# Mutants at a Protein Interface: Lecture Notes on Binder Design

The target is NACHT, LRR and PYD domains-containing protein 14-like, from *Oreochromis aureus*; the sequence may be one domain of it.

Target sequence: MRLLDVGYNKNLQDSGVKHLCGFLESPGCGLETLRLKDCGLSKISCDYLAAALKSNPSHLRDVDLWDNNLTYPDVKQLSDLQQSPDYRLETLGWG

Starting binder, the first incumbent: DGISIIIQPLEEKDGSLSMIPAIFPDQPKDEKKAERIIKKLSKLIKEHGGKLTPELLDEFREVIEEELNNN

Predicted structure:
Amino acid sequence: MRLLDVGYNKNLQDSGVKHLCGFLESPGCGLETLRLKDCGLSKISCDYLAAALKSNPSHLRDVDLWDNNLTYPDVKQLSDLQQSPDYRLETLGWG
Amino acid sequence: DGISIIIQPLEEKDGSLSMIPAIFPDQPKDEKKAERIIKKLSKLIKEHGGKLTPELLDEFREVIEEELNNN
Repeated sequence: MRLLDVGYNKNLQDSGVKHLCGFLESPGCGLETLRLKDCGLSKISCDYLAAALKSNPSHLRDVDLWDNNLTYPDVKQLSDLQQSPDYRLETLGWG
Repeated sequence: DGISIIIQPLEEKDGSLSMIPAIFPDQPKDEKKAERIIKKLSKLIKEHGGKLTPELLDEFREVIEEELNNN
């Protein structure tokens, strides 16, 4: 699975993202694109995603968090990973 | 090699939401795998009341791991 788009699931929320992180932590996960637009997320989800990437810095290149009312402080951990040479994260969208 | 999976709410005429998965194989050889996944995922969504619940996501991950790790 290279792309997973669960956007516009407003009831997904932070608890749903925690369970989605199982895909990112799975051995052999080839996920490159994760889309979570308008899913009712908070900084908690950003922290879950950051932790999952640290446990498996695999193939994830693109993360879409648009329309979750996030600000830079909320995504700072993910932004730090985006700037690290140990990770493949190229595109991070929020707003 | 791979698949792309889209699971978004579809707005019905009465304003209610339904959940219909879309699965796109990268190559023709991935079509049978995609067909198996969409059948299993559609069944899971129905069993979970048409909602993307945390329990559904765990079961979905198991389906994906089985189908993508078994050649």

Every structure and every ranking below was computed by a model scoring the interface; nothing was measured in a laboratory.

## 1. Pro54Gln + Glu65Lys

This double mutant changed two positions on the binder's second helix, and it came out far behind the incumbent in the prediction. Pro54 had packed against the target's His19, and Glu65 had hydrogen-bonded to the target's Ser26. The mutant had no reliable modelled placement on the target, so there were no new contacts to compare. The loss belongs to the pair, and the contacts cannot divide it. The incumbent stayed.

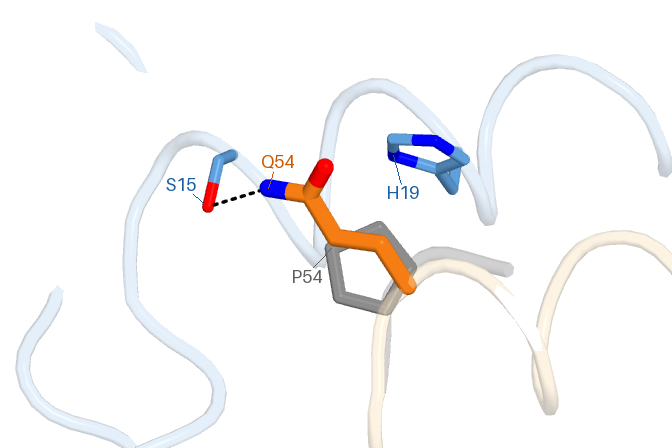
Pro54Gln beside target residues Ser15 and His19, with the old side chain gray, the new one orange and the target blue. Each close-up shows one of several predicted models, with close polar atoms joined by dashes; the text goes by what most predictions agree on, which may be fewer bonds.

## 2. Asp26Glu + Arg61Leu + Glu65Lys

Here one loop change joined two on helix 2, and the mutant ranked better than the incumbent. Glu26 kept the salt bridge that Asp26 had made with the target's Arg2, and also packed against it. Arg61 had lain against the target's Gly22 and Phe23; Leu61 packed on His19, Leu20 and Phe23. Lys65 gave up the hydrogen bond to Ser26 and rested on Phe23 instead. A likely contributor is the leucine, whose greasy side chain suits Leu20 and Phe23 better than a charged one, though no variant separated the three changes. All three were carried forward.

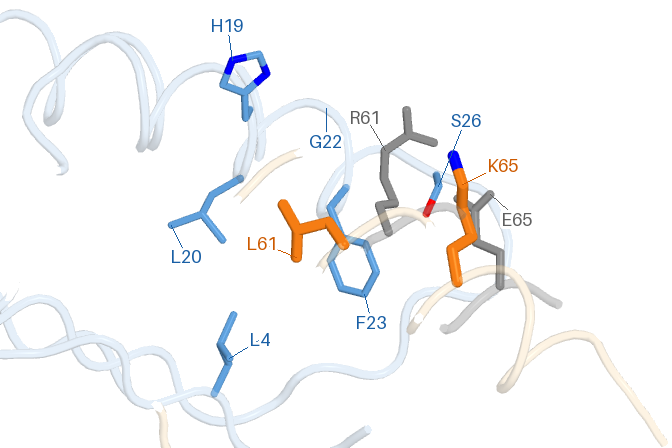
Arg61Leu and Glu65Lys near target residues His19, Leu20, Phe23 and Ser26.

## 3. Leu52Glu + Leu57Ala

With Leu52 changed in the loop before helix 2 and Leu57 on the helix itself, this mutant ranked far worse. In the incumbent, Leu52 packed on the target's Val6, Asn9 and Leu12, while Leu57 covered Leu12, Gly16 and Leu20. The model found no dependable pose for the mutant. One plausible reason is that a charged glutamate and a small alanine are both poor stand-ins for leucine in nonpolar surroundings. The incumbent was kept.

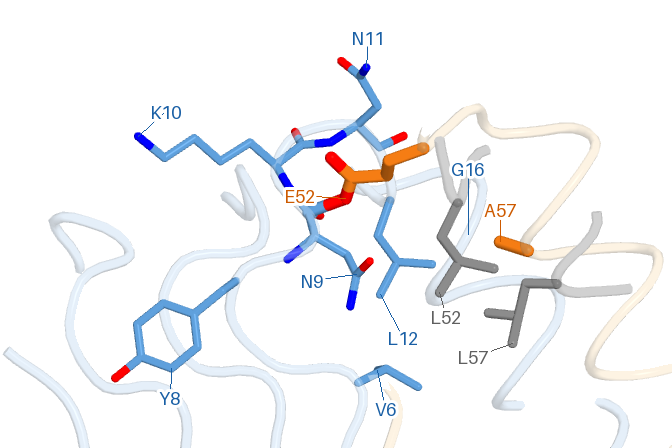
Leu52Glu and Leu57Ala near target residues Val6, Asn9, Leu12 and Gly16.

## 4. Ile3Val + Pro9Thr + Leu61Met

Two changes on the binder's first strand and one on helix 2 left this mutant far behind in the prediction. Ile3 had paired backbone to backbone with the target's Arg2; Val3 made only marginal contact. Thr9 exchanged packing on Tyr8 for a hydrogen bond to Asn9. Met61 still touched Leu20 and Phe23, but swapped His19 for Leu4. Elsewhere, Ile64 lost its packing on Phe23. The weakened strand pairing may have mattered, but the three changes cannot be told apart. None was retained.

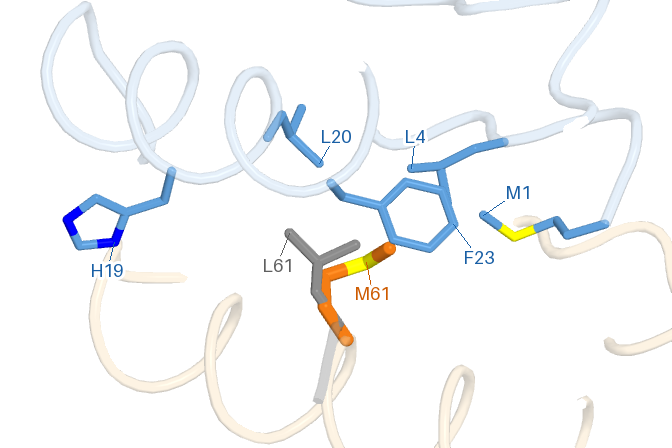
Leu61Met near target residues Leu4, His19, Leu20 and Phe23.

## 5. Ile6Trp + Leu52Asn

This mutant, altered in strand 1 and in the loop at 52, ranked far worse than the incumbent. Ile6 had packed on the target's Asp5, and Leu52 on Val6, Asn9 and Leu12. Neither new residue could be placed with any certainty. Asparagine is polar and would probably be a poor replacement for leucine beside Val6 and Leu12, but the bulky tryptophan changed at the same time. The incumbent stood.

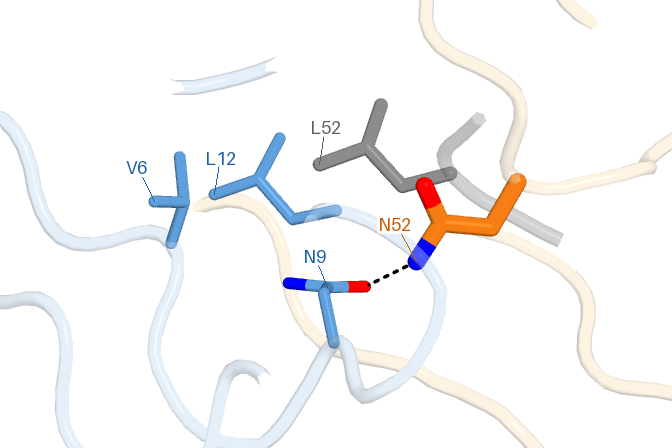
Leu52Asn near target residues Val6, Asn9 and Leu12.

## 6. Ser4Thr + Leu52Phe + Leu68Met

Spread over strand 1, the loop and the end of helix 2, these three changes put the mutant far behind. Yet the contacts looked much as before: Thr4 still packed on the target's Leu3, and Phe52 still met Val6, Asn9 and Leu12. Only Met68 slackened, with little left of Leu68's packing on Met1. That seems a small loss for so large a drop, so the contacts do not fully explain it. The incumbent remained.

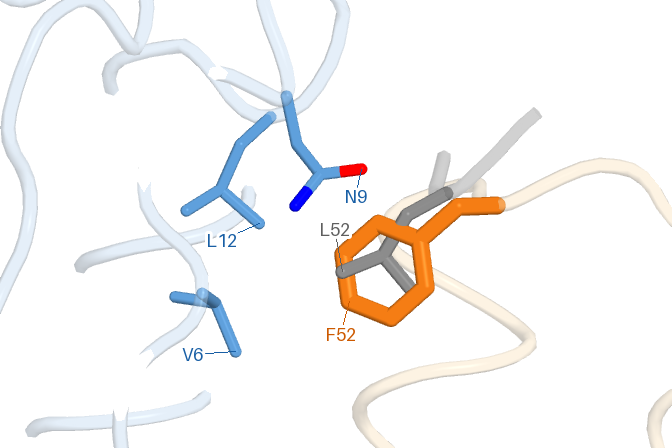
Leu52Phe near target residues Val6, Asn9 and Leu12.

## 7. Ser4Asp + Pro54Ala + Leu68Tyr

This mutant ranked worse than the incumbent, although it gained polar contacts. Asp4 formed a salt bridge with the target's Arg2 while still packing on Leu3, and Tyr68 added a hydrogen bond to the backbone of Met1 while still packing there. Ala54, on the other hand, kept Ser15 but lost Gly16. Alanine's smaller side chain may account for that lost contact, though whether it drove the ranking is unclear. The changes were dropped.

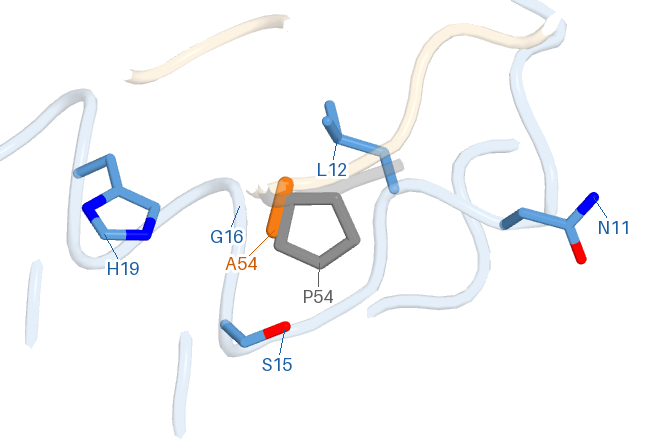
Pro54Ala near target residues Ser15, Gly16 and His19.

## 8. Ile3Tyr + Gln8Lys

Both changes lay on strand 1, and the mutant came out behind in the prediction. Tyr3 kept the backbone pairing with the target's Arg2 and extended it to Leu3. Gln8 had hydrogen-bonded to Asp5 and packed on Tyr8; Lys8 turned the first contact into a salt bridge but lost the second. Away from the changes, Ile64 lost Phe23. Perhaps the added charge pairing did not repay the lost packing. The incumbent was unchanged.

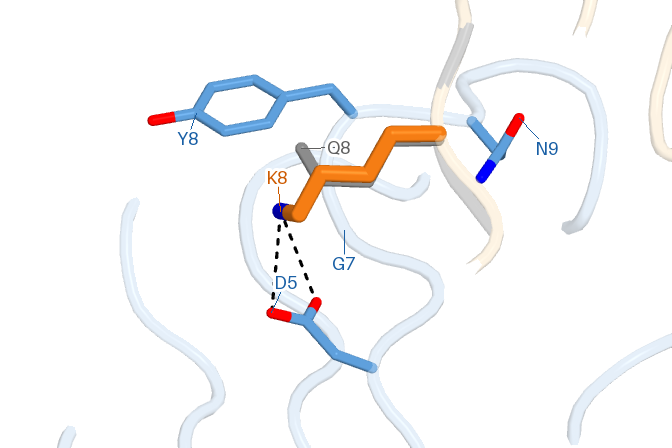
Gln8Lys near target residues Asp5, Tyr8 and Asn9.

## 9. Ile6Val + Leu61Val

Trimming one residue on strand 1 and one on helix 2 gave a mutant that ranked far worse. Val6 still packed on the target's Asp5. Val61 held on to Phe23 but lost His19 and Leu20. Nearby, Leu57 lost Leu12 and Gly16, and Ile64 lost Phe23. The shorter valine at 61 probably reaches less of the target's surface, which fits the thinner helix contacts. Neither change was adopted.

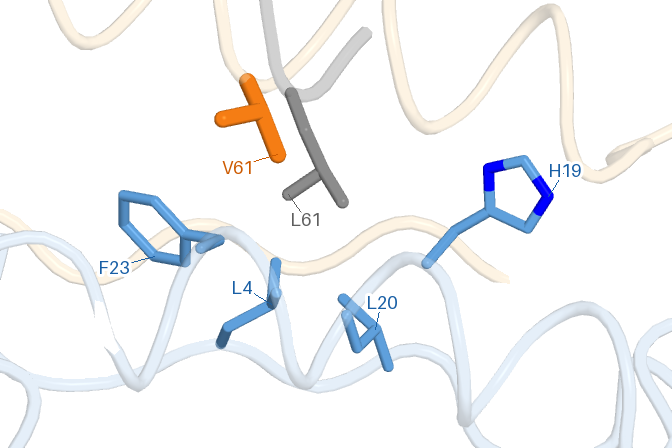
Leu61Val near target residues Leu4, His19, Leu20 and Phe23.

## 10. Asp1Glu + Ile6Phe + Leu52Arg

This triple mutant, changed at the binder's first residue, on strand 1 and in the loop, ranked far worse. Asp1 had paired through its backbone with the target's Met1, Ile6 had packed on Asp5, and Leu52 had sat against Val6, Asn9 and Leu12. The modelled pose was too uncertain to show what replaced them. Arginine's charge is a likely handicap beside Val6 and Leu12, but the other two changes cannot be excluded. The incumbent held.

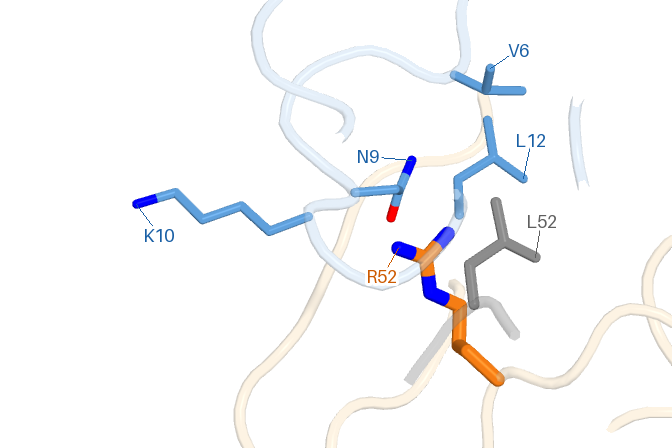
Leu52Arg near target residues Val6, Asn9 and Leu12.

## 11. Gln8Arg + Leu17Pro

One change on strand 1 and one on strand 2 produced a mutant that ranked better than the incumbent. Arg8 replaced Gln8's hydrogen bond to the target's Asp5 with a salt bridge and kept the packing on Tyr8. Position 17 had no steady target contact before or after, so its share is unknown. Ile7 also gained packing on Val6. Arginine's positive charge, opposite to that of Asp5, is a reasonable partial explanation. Both changes joined the incumbent.

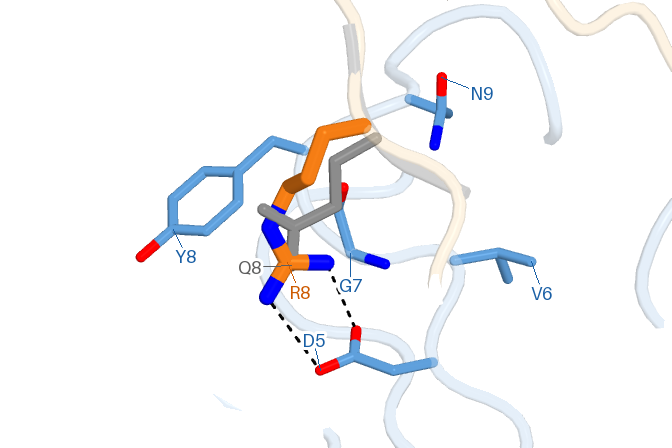
Gln8Arg near target residues Asp5, Val6, Tyr8 and Asn9.

## 12. Ile3Leu + Ile7Met + Leu68Ile

Three exchanges of one nonpolar residue for another left this mutant far behind. Leu3 kept the backbone pairing with the target's Arg2, extended it to Leu3 and packed on Met1. Met7 preserved every contact Ile7 had made with Asp5, Val6 and Asn9. Ile68, however, left Met1 and came only loosely near Gly28. That lost contact at the helix end may have contributed, but it hardly explains the size of the drop. The incumbent stayed in place.

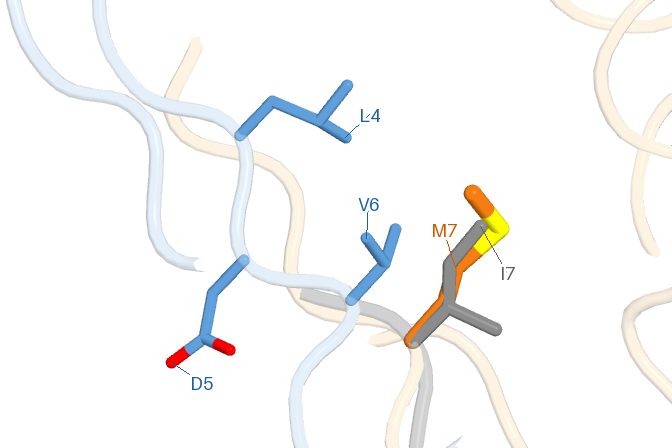
Ile7Met near target residues Leu4, Asp5 and Val6.

## 13. Asp1Lys + Glu26Gln

These changes removed two negative charges, and the mutant ranked worse. Asp1 had hydrogen-bonded to the backbone of the target's Met1 and paired with it backbone to backbone; Lys1 made only slight contact with Arg2. Glu26 had held Arg2 in a salt bridge, while Gln26 had no lasting contact. Losing negative charge near a positively charged arginine is a sensible explanation, though the two positions were not tested apart. Neither change was kept.

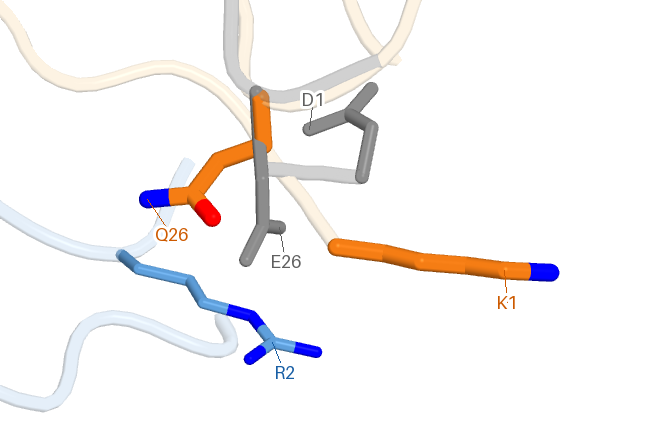
Asp1Lys and Glu26Gln near target Arg2, with the old binder laid onto the new pose.

## 14. Glu26Lys + Pro54Asn + Leu57Arg

With one loop change and two on helix 2, this mutant ranked far worse. Lys26 lost the salt bridge with the target's Arg2, and Asn54 gave up Ser15 and Gly16 for a faint touch on Asn11. Arg57 gained hydrogen bonds to Ser15 and to the backbone of Asn11 and Leu12, but no longer packed on Leu20. Leu52, itself unaltered, lost all its packing. Lysine and Arg2 carry like charges, which may be part of the cost. The incumbent survived intact.

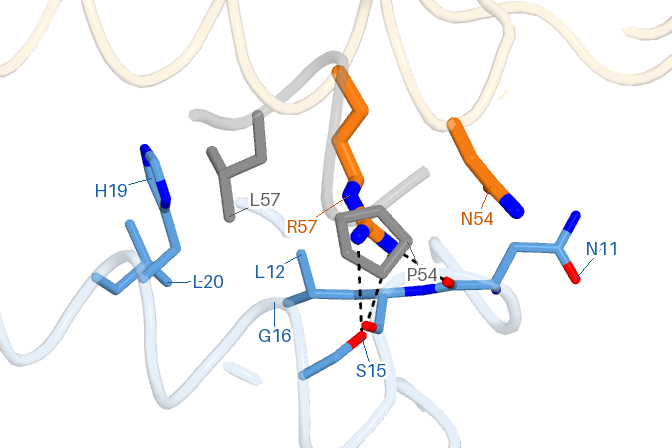
Leu57Arg and Pro54Asn near target residues Asn11, Leu12, Ser15, Gly16 and Leu20.

## 15. Ser4Thr + Leu10Ile + Asp58Leu

Two strand 1 changes and one on helix 2 gave a mutant that came out ahead of the incumbent. Thr4 packed on the target's Leu3 just as Ser4 had, and position 10 had no steady target contact in either version. Leu58 gave up Asp58's hydrogen bond to His19 but still packed there. Ile3 gained backbone pairing with Leu3. Leucine may be favorable against the face of His19's ring, but the contacts do not isolate its effect. All three changes were carried forward.

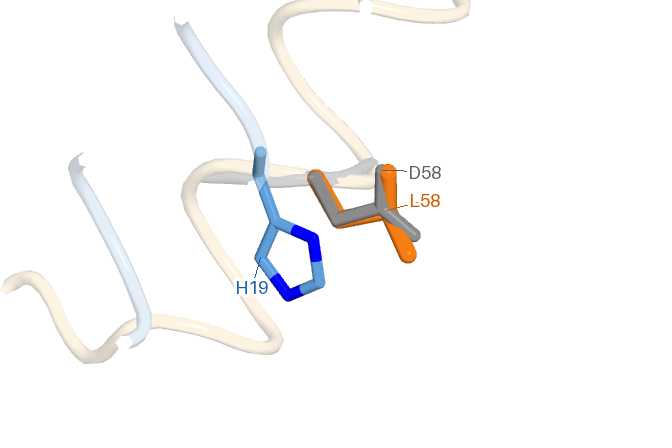
Asp58Leu near target His19.

## 16. Thr4Lys + Ile20Leu

This mutant, with one change on strand 1 and one on strand 2, ranked level with the incumbent. Lys4 still packed on the target's Leu3, and position 20 had no steady target contact before or after. Ile3 lost its backbone pairing with Leu3, without a visible penalty in the ranking. Lysine's long carbon chain can plausibly cover Leu3 much as threonine does. With no gain, the incumbent was retained.

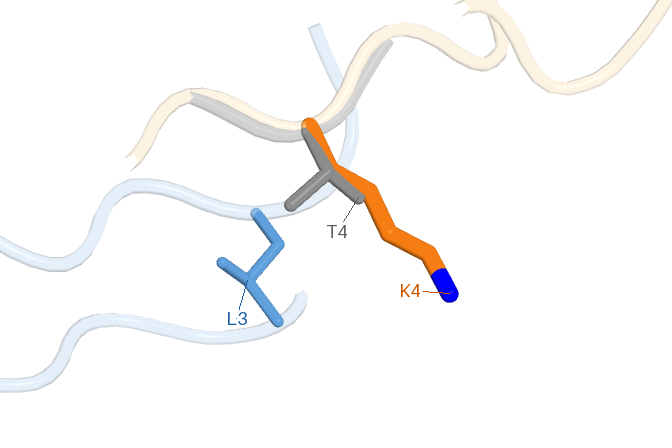
Thr4Lys near target Leu3.

## The best design

The overall best is the mutant from trial 15, which carries Ser4Thr, Gln8Arg, Leu10Ile, Leu17Pro, Asp26Glu, Arg61Leu, Asp58Leu and Glu65Lys. It ranked far better than the starting binder, with a confident predicted interface.

Final sequence: DGITIIIRPIEEKDGSPSMIPAIFPEQPKDEKKAERIIKKLSKLIKEHGGKLTPELLLEFLEVIKEELNNN

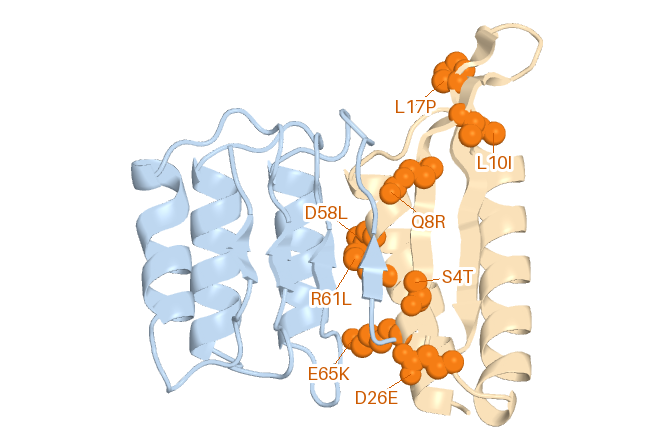
The whole final complex, with the target pale blue, the binder pale orange and the side chains that differ from the start shown as orange spheres.

## What this target wants from a binder

The predictions favor a nonpolar helix face. Leu57, Leu61 and Ile64 cover the target's Leu12, Gly16, His19, Leu20 and Phe23, with Leu58 also on His19. Leucine is the best residue seen at 61; mutants with methionine or valine there fell far behind, always with other changes present. Leu52 deserves the same caution: glutamate, asparagine, phenylalanine and arginine all appeared in mutants that ranked far worse, though never alone. Keeping Pro54 and Leu68 is also the safer choice.

On strand 1, residues 3, 5 and 7 pair with the target's edge through their backbones, and no replacement tried at 3, 6 or 7 came out ahead. Position 4 is more tolerant, since threonine and lysine ranked level there.

Charge matters at two places. Position 8 favors arginine, which can meet Asp5 and still pack on Tyr8. Position 26 favors a negative side chain facing Arg2, so neutral or positive ones are best avoided. At 65, lysine is acceptable in the right company: it appeared in both a losing and a winning mutant.